# Antibody variants against a RING-type E3 ubiquitin transferase

The target is a RING-type E3 ubiquitin transferase from Asteraceae: MEHRQSSFISKLPVIMATIGERKAELAGKKQELLEAKRLGGDAESMKQLEIEWAGLESDIDLLEHTANVMRTDLIQRGLLVAEEMKLGVGTEATSSV

The starting antibody Fv, its heavy (HC) and light (LC) chains each numbered sequentially: VH: QVQLQESGPGLVKPSETLSLTCTVSGFSVSDNNLHWVRQAPGKGLEWLGVIRPPIGTNYNTPFTSRLTISVDTSKNQFSLKLSSVTAADTAVYYCAREESRAFDHWGQGTLVTVSS VL: EIVLTQSPDFQSVTPKEKVTITCRASQSVQLLLHWYQQKPDQSPKLLIKHANILVSGIPSRFSGSGSGTDFTLTINSLEAEDAATYYCQQGLSFPWTFGQGTKLEIK

Here is the predicted structure of the unmutated complex.
Amino acid sequence: MEHRQSSFISKLPVIMATIGERKAELAGKKQELLEAKRLGGDAESMKQLEIEWAGLESDIDLLEHTANVMRTDLIQRGLLVAEEMKLGVGTEATSSV
Amino acid sequence: QVQLQESGPGLVKPSETLSLTCTVSGFSVSDNNLHWVRQAPGKGLEWLGVIRPPIGTNYNTPFTSRLTISVDTSKNQFSLKLSSVTAADTAVYYCAREESRAFDHWGQGTLVTVSS
Amino acid sequence: EIVLTQSPDFQSVTPKEKVTITCRASQSVQLLLHWYQQKPDQSPKLLIKHANILVSGIPSRFSGSGSGTDFTLTINSLEAEDAATYYCQQGLSFPWTFGQGTKLEIK
């Protein structure tokens, strides 16, 4: 079993990348739905696109919740670990701009 | 500081058109999915429909012939019109913002009574 | 149309007890099931989204679980301010629907 600090450090970037991929898929589903509506697509195919859209939204929200839990833990430990004088920059604190 | 506020007449005569406006702040009507939900006195919540720019609208089945939801981007408002009302349309009407298929912010609600 | 059936319709509960409310969907809604609290003369308030995500600012005594067709809202150690009507809502398929509501009262 990996040390908890090590595990979250390695997992958080992967989760953030997956969130990015799901958001791109979501944007693609929105465009597919707009195109289907413009072309007069059948109701069943548009209903299927809605279901896929909904699934992507729930996946993103669950991943973002997981990322927030990990980020909060790392910040708390980083506040303690910031006393270790790691010169790391730009993880959780860089969003201020 | 996302806020929604319903406005419109509280009394509407049968057979007339119920017309409500939701004024929003803290977000743009053109970038959000916006819903109307109603609640008859002492009853549960009933979803009426949504406007999702630029996709369009979806209405609950019993209302497809009577309900229109529209946006006014210049005023940052969206509206509900329900034609041919009866006493069964007496309810508190809520506007609500969608976030990821849930309603994260609601207006305070406005009671509309349909009575002769 | 996806029908959501809540159970119980009504429950009278002693403070500090654990309360469980269920919502059963007539078809799978995946994780697109959300819970609201409504106090008398107030708008609904979102408590739980996507079955189990607690909304920011909601007390941690509230939790949600389930997927597909069977969902549960749990209130650990009920407080007097939790007296309200609770609704589930599905956002998977139009028309979106609510459960009929569960009214909680304090003994």
């Amino acid at each position: 079993m990996e040390h908890r600090q090590s595990s979250f450090i390695s997992k958080l970037p992967v989760i953030m990348a997956t969130i990015g991929e799901r958001k791109a898929e979501l944007a693609g589903k929105k465009q597919e739905l707009l195109e289907a509506k413009r072309l007069g697509g059948d109701a069943e195919s548009m209903k299927q696109l809605e279901i896929e859209w909904a699934g992507l939204e729930s996946d993103i929200d669950l991943l973002e919740h997981t990322a927030n839990v990990m980020r909060t833990d790392l910040i708390q430990r980083g506040l303690l670990v910031a006393e270790e004088m790691k010169l790391g920059v730009g993880t959780e604190a860089t969003s201020s701009v | 500081q996302v806020q929604l506020q319903e406005s419109g007449p509280g009394l509407v005569k049968p057979s007339e058109t119920l017309s409500l406006t939701c004024t929003v702040s803290g977000f743009s009507v053109s970038d959000n999915n916006l819903h109307w939900v109603r609640q008859a006195p002492g009853k549960g919540l009933e979803w009426l429909g949504v406007i999702r720019p630029p996709i369009g609208t979806n209405y609950n089945t019993p209302f497809t012939s009577r309900l229109t939801i529209s946006v006014d981007t210049s005023k940052n408002q969206f509206s509900l019109k329900l034609s041919s009302v009866t006493a069964a349309d007496t309810a508190v009407y809520y506007c609500a913002r969608e976030e990821s298929r849930a309603f994260d912010h609601w207006g305070q609600g406005t009671l509309v009574t349909v009575s002769s | 149309e996806i029908v959501l059936t809540q159970s119980p319709d009504f429950q009278s509960v002693t403070p500090k007890e654990k309360v469980t409310i269920t919502c059963r969907a007539s078809q799978s809604v995946q994780l697109l099931l959300h819970w609201y609290q409504q106090k008398p003369d107030q708008s609904p308030k979102l408590l739980i989204k996507h079955a189990n995500i607690l909304v920011s600012g909601i007390p941690s005594r509230f939790s949600g679980s389930g997927s597909g067709t069977d969902f549960t809202l749990t209130i650990n150690s009920l407080e007097a301010e939790d007296a309200a009507t609770y609704y589930c809502q599905q956002g998977l398929s139009f028309p979106w629907t609510f459960g009929q509501g569960t009214k909680l009262e304090i003994k």

Every structure and every effect of a mutation described here is computed, not measured.

## LC I53F

Does LC I53F improve predicted binding?

Prediction: No, it makes binding worse. In CDR-L2, Ile53 rests against target Asp61, Leu62 and His65. Phenylalanine keeps only His65, suggesting that a flat ring fits this patch less well than a branched side chain.

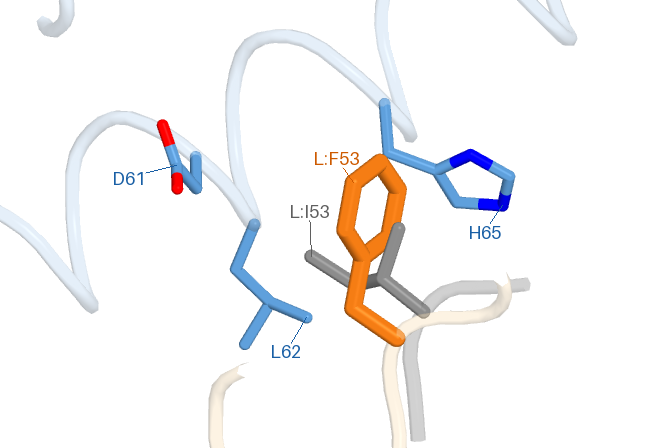
LC I53F, with the old side chain gray, the new one orange, and target Asp61, Leu62 and His65 blue. Only one of the repeated predictions is pictured each time, with dashes for its possible hydrogen bonds; the text counts only contacts that most of the models share.

## HC G56I/LC G91P

How does this pair stack up against the starting design?

Prediction: Far behind it. HC Gly56 in CDR-H2 grazes target Lys37, and LC Gly91 in CDR-L3 grazes target Ala54. The variant cannot be placed reliably on the target. Either loop may need glycine's smallness or flexibility.

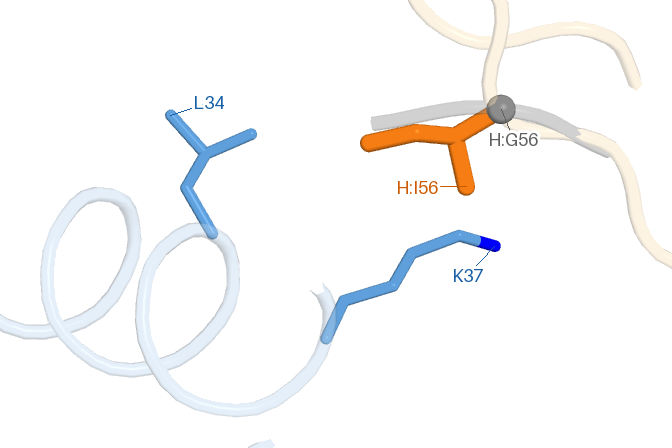
HC G56I overlaid on the earlier pose, near target Leu34 and Lys37.

## LC F94K

Does LC F94K weaken or strengthen the modelled association?

Prediction: It weakens it greatly. Phe94 in CDR-L3 only brushes target Glu50. Lysine might seem a natural partner for that acid, yet no dependable complex emerges. Perhaps the ring supports the antibody's own loops.

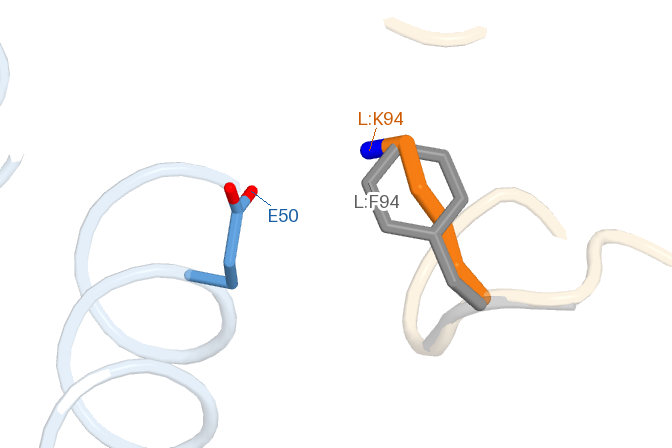
LC F94K overlaid on the earlier pose, beside target Glu50.

## LC L32Y

What does LC L32Y do to the predicted interaction?

Prediction: It loosens it severely. Leu32 in CDR-L1 lies against target Ala54 and Ser58, whereas tyrosine leaves the docking uncertain. Those small residues let the helix come close, probably too close for a large ring.

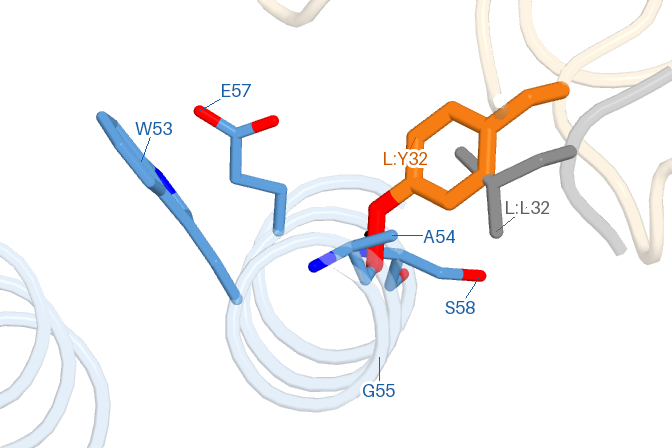
LC L32Y with target Trp53, Ala54, Gly55, Glu57 and Ser58.

## HC R101M

Does HC R101M improve predicted binding?

Prediction: No, binding gets worse. Arg101 in CDR-H3 forms salt bridges with target Glu50 and Glu57 and leans on Trp53 and Ala54. Uncharged methionine cannot make those bridges, and it meets target Ala54 and Gly55 in a different pose.

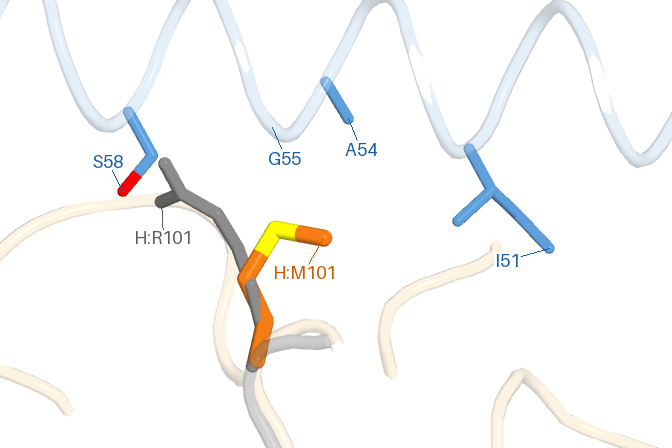
HC R101M, with the old binder overlaid on the new pose, near target Ile51, Ala54, Gly55 and Ser58.

## HC N58L/LC N52T

How does this variant compare with the best design so far, still the start?

Prediction: Far behind it. HC Asn58 in CDR-H2 has no lasting target contact, and LC Asn52 in CDR-L2 just reaches target Leu62. The variant has no reliable placement, which such sparse contacts do not explain.

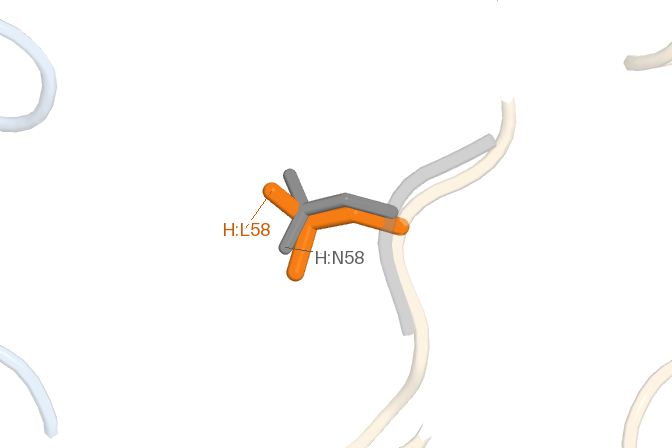
HC N58L overlaid on the earlier pose, with no target residue close enough to draw.

## LC S93N

Does LC S93N weaken or strengthen the computed association?

Prediction: It weakens it sharply. Ser93 in CDR-L3 skims target Lys47, and with asparagine the arrangement becomes uncertain. Room in the loop may be limited, but the contact alone offers little explanation.

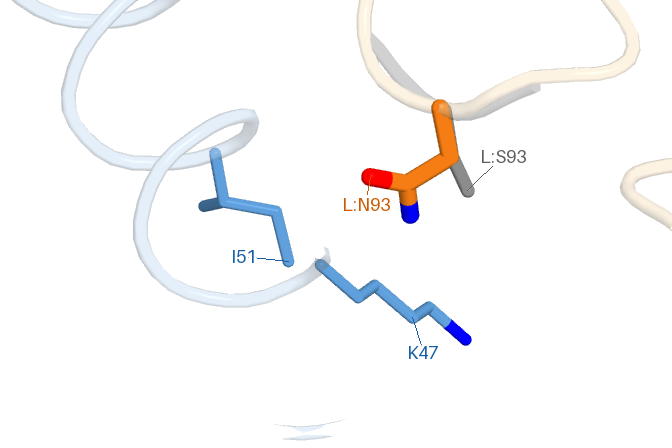
LC S93N overlaid on the earlier pose, near target Lys47 and Ile51.

## HC P53W/LC H50K

What do these mutations do to the modelled interaction?

Prediction: They loosen it greatly. HC Pro53 in CDR-H2 grazes target Lys30, while LC His50 in CDR-L2 sits against target Ser58 and hydrogen-bonds to Asp61. No convincing complex remains. Tryptophan's bulk, the loss of histidine's fit, or both could be responsible.

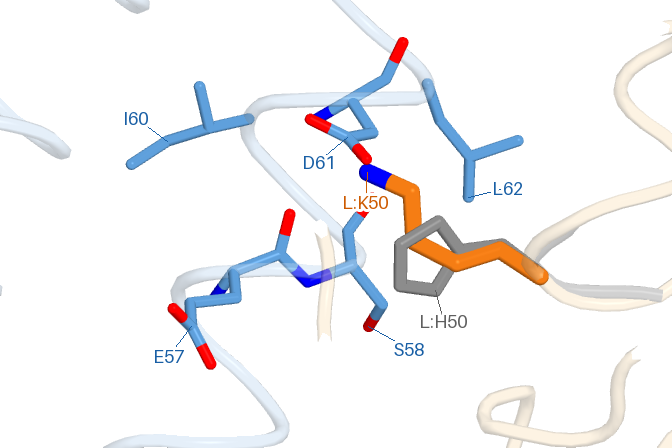
LC H50K overlaid on the earlier pose, with target residues including Ser58 and Asp61.

## HC R52Y

Does HC R52Y improve predicted binding?

Prediction: No, it makes binding far worse. Arg52 in CDR-H2 forms a salt bridge with target Glu50. Neutral tyrosine gives no trustworthy docking, suggesting that this bridge is an anchor.

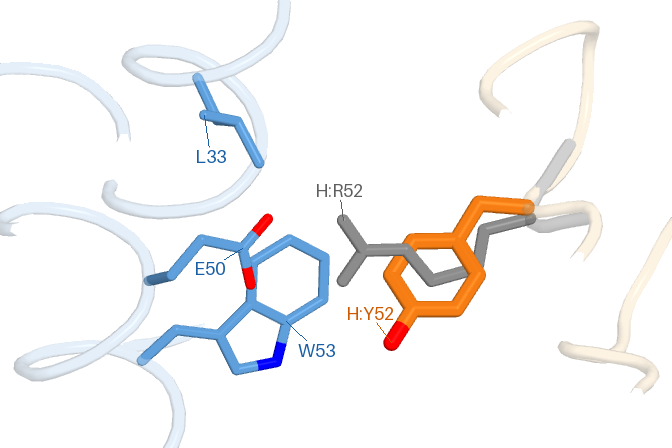
HC R52Y overlaid on the earlier pose, near target Leu33, Glu50 and Trp53.

## LC L32N/V55L

How does LC L32N/V55L stack up against the best design so far?

Prediction: Ahead of it. Where LC Leu32 presses on target Ala54 and Ser58, asparagine touches them lightly, and the hydrogen bond from LC His50 moves from target Asp61 to Ser58. At LC position 55 in CDR-L2, neither valine nor leucine makes steady target contact. A polar neighbor may suit the target serine better, though this pair alone cannot assign the credit. Both mutations are carried forward.

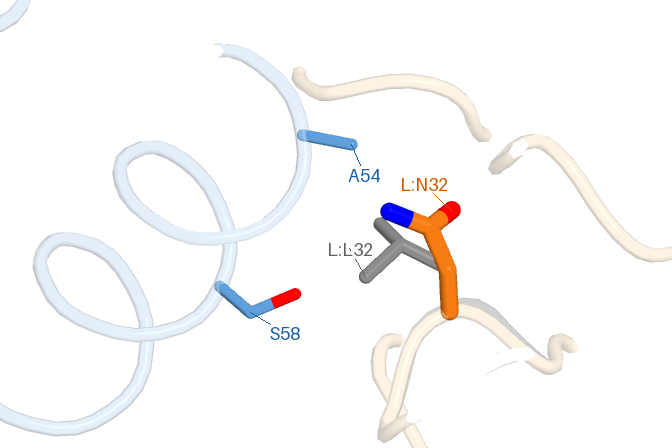
LC L32N with target Ala54 and Ser58.

## HC R101L

Does HC R101L weaken or strengthen the predicted association?

Prediction: It weakens it greatly. Leucine still lies against target Ala54 and Glu57, but the salt bridges to Glu50 and Glu57 vanish. New hydrogen bonds, from LC Asn32 to target Ser58 and LC His50 to target Asp61, apparently cannot compensate. In this pose, the acids seem to need a positive partner.

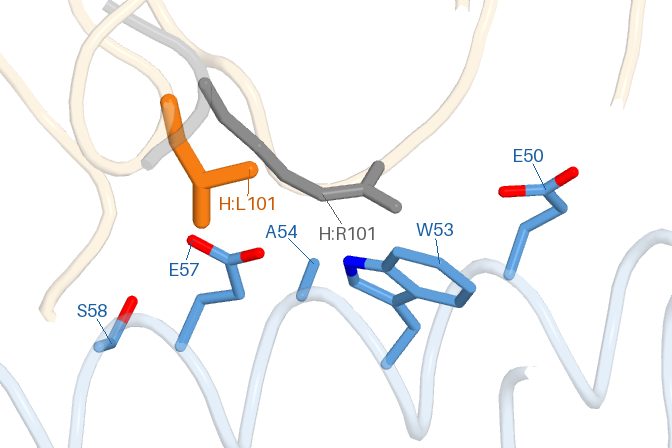
HC R101L with target Glu50, Trp53, Ala54, Glu57 and Ser58.

## LC N32L

What does LC N32L do to the computed interaction?

Prediction: It loosens it. Leucine again presses on target Ala54 and Ser58, and LC His50 switches its hydrogen bond back from target Ser58 to Asp61. Because LC Leu55 stays, this reversal isolates position 32: asparagine is favored even though leucine makes more contact.

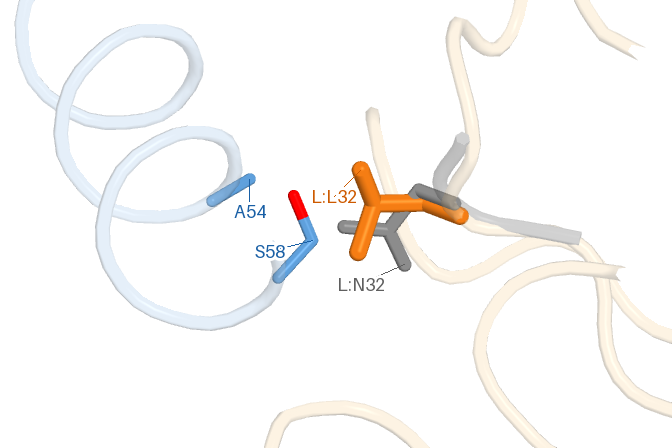
LC N32L with target Ala54 and Ser58.

## HC I55Y

Does HC I55Y improve predicted binding?

Prediction: No, binding becomes far worse. Ile55 in CDR-H2 nestles among target Leu33, Leu34, Lys37 and Trp53, with a backbone hydrogen bond to Lys37. Tyrosine yields no reliable complex and is probably too large and polar for this mostly hydrophobic patch.

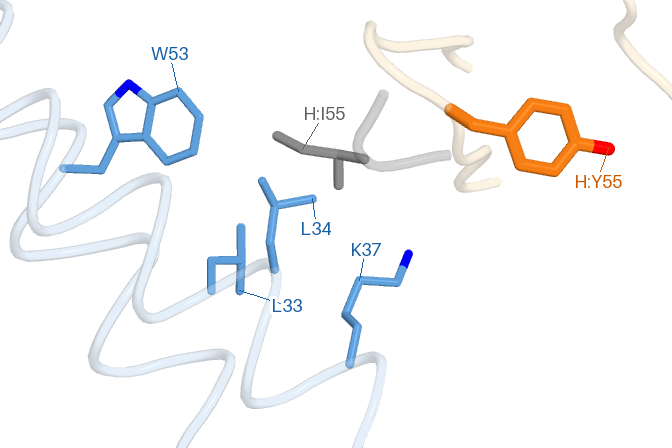
HC I55Y overlaid on the earlier pose, among target Leu33, Leu34, Lys37 and Trp53.

## HC G56S

How does HC G56S fare against the best design so far?

Prediction: Far behind it. Gly56 hardly meets target Lys37, yet even serine leaves the placement unresolved. The loop may need a backbone shape that glycine adopts most easily, which would also fit the earlier pair containing G56I.

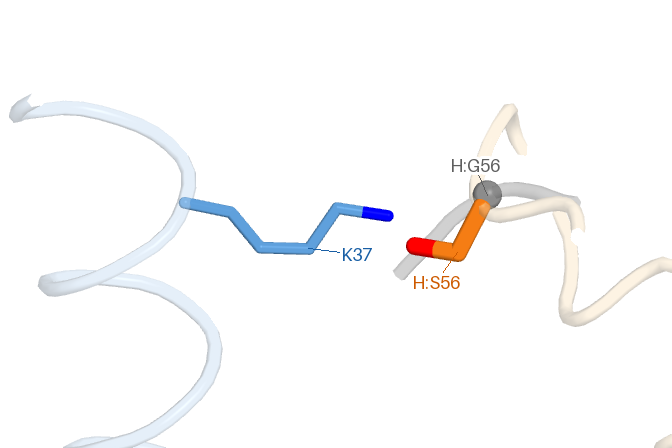
HC G56S overlaid on the earlier pose, beside target Lys37.

## LC L31V/S93Q

Does this pair weaken or strengthen the modelled association?

Prediction: It weakens it severely. Leu31 in CDR-L1 brushes target Ser58, Ser93 brushes target Lys47, and the variant has no dependable docking. Both amides tried at LC position 93 accompany large losses, although L31V may contribute here.

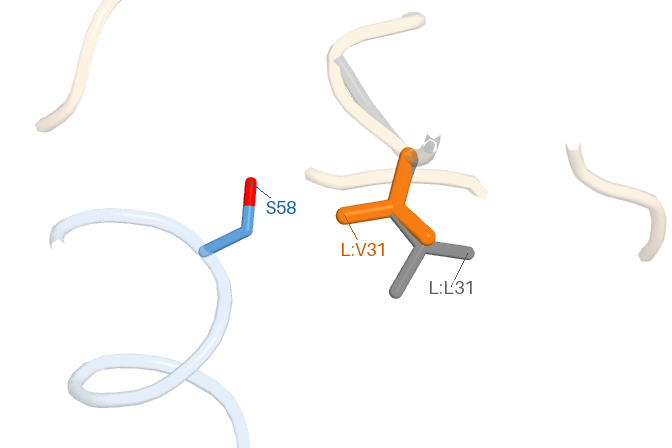
LC L31V overlaid on the earlier pose, beside target Ser58.

## HC R52K/LC Q30K

What does this pair do to the predicted interaction?

Prediction: It loosens it greatly. HC Arg52 pairs with target Glu50, and LC Gln30 in CDR-L1 skims target Ile51 and Gly55. With the lysines, the complex is uncertain. The salt bridge may need arginine's reach and forked tip as well as its charge, but Q30K could also cause the loss.

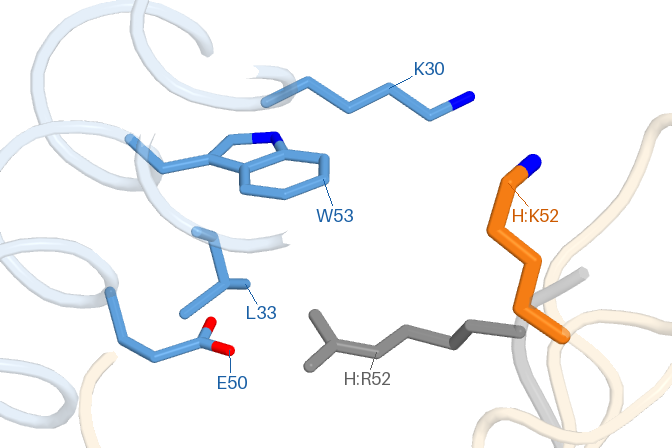
HC R52K overlaid on the earlier pose, near target Lys30, Leu33, Glu50 and Trp53.

## HC R101N/LC K49R

Does this pair improve predicted binding?

Prediction: No, it is roughly neutral. HC Arg101 gives up its bridges to target Glu50 and Glu57, and LC Lys49, in the framework, its bridge to target Asp61. The antibody sits differently, with HC Asn101 grazing target Gly55 and Ser58 and LC Arg49 making no steady contact. These contacts do not explain the level result, though the new pose may compensate. Neither mutation is kept.

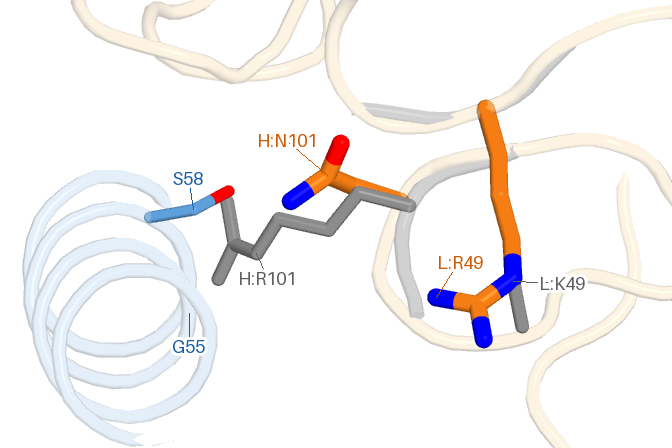
HC R101N/LC K49R, with the old binder overlaid on the new pose, near target Gly55 and Ser58.

## HC P54E

How does HC P54E stack up against the best design so far?

Prediction: Ahead of it. Pro54 in CDR-H2 rests on target Leu34, whereas glutamate forms a salt bridge with target Lys30. LC Asn32 also gains hydrogen bonds to target Ser58 and the backbone of Ala54. The added charge pair plausibly helps seat the wider interface, and the mutation is kept.

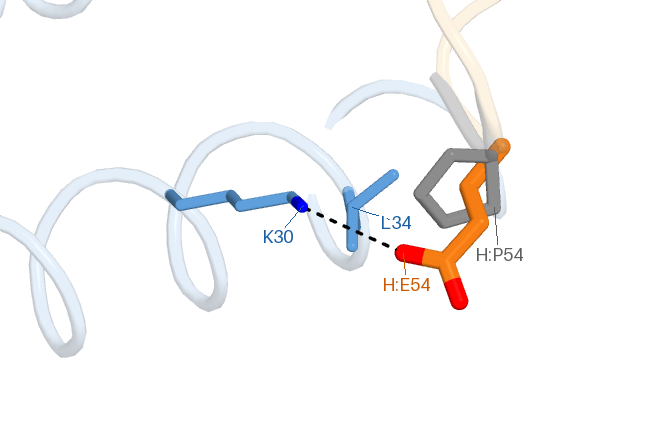
HC P54E with target Lys30 and Leu34.

## What the target wants from a binder

The best design overall carries HC P54E and LC L32N/V55L, and is predicted to bind far better than the start.

Its sequence: VH: QVQLQESGPGLVKPSETLSLTCTVSGFSVSDNNLHWVRQAPGKGLEWLGVIRPEIGTNYNTPFTSRLTISVDTSKNQFSLKLSSVTAADTAVYYCAREESRAFDHWGQGTLVTVSS VL: EIVLTQSPDFQSVTPKEKVTITCRASQSVQLNLHWYQQKPDQSPKLLIKHANILLSGIPSRFSGSGSGTDFTLTINSLEAEDAATYYCQQGLSFPWTFGQGTKLEIK

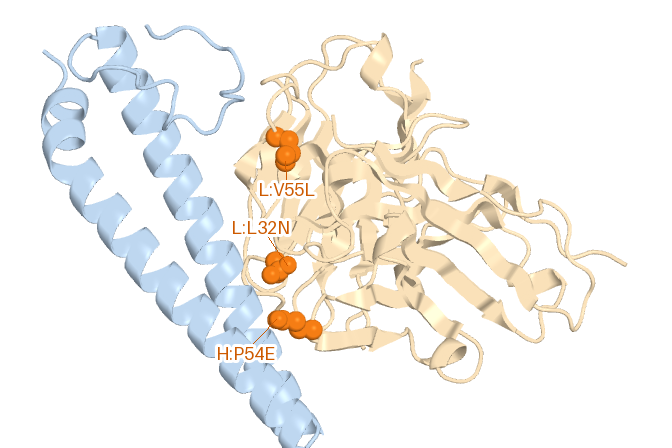
The final complex, with the target pale blue, the binder pale orange and the side chains changed by HC P54E and LC L32N/V55L as orange spheres.

The predictions favor complementary charges along this helical surface: HC Arg52 facing target Glu50, HC Arg101 facing target Glu50 and Glu57, LC Lys49 facing target Asp61, and HC Glu54 facing target Lys30. Hydrophobic replacements for HC Arg101 lose ground, and the only variant to stay level without it adopts another pose.

They also favor branched hydrophobic side chains on the nonpolar patches, with HC Ile55 on target Leu33 and Trp53, and LC Ile53 on target Leu62 and His65. Around target Ser58 they favor modestly sized hydrogen-bonding partners, LC Asn32 and His50. HC Ser100 hydrogen-bonds to target Asp61 and LC Leu92 covers target Ile51, though no variant tests either.

The predictions argue against aromatic replacements at HC positions 52 and 55 and LC positions 32 and 53. They also favor keeping HC Gly56, LC Ser93 and LC Phe94, where contact with the target is light but a single substitution is very costly.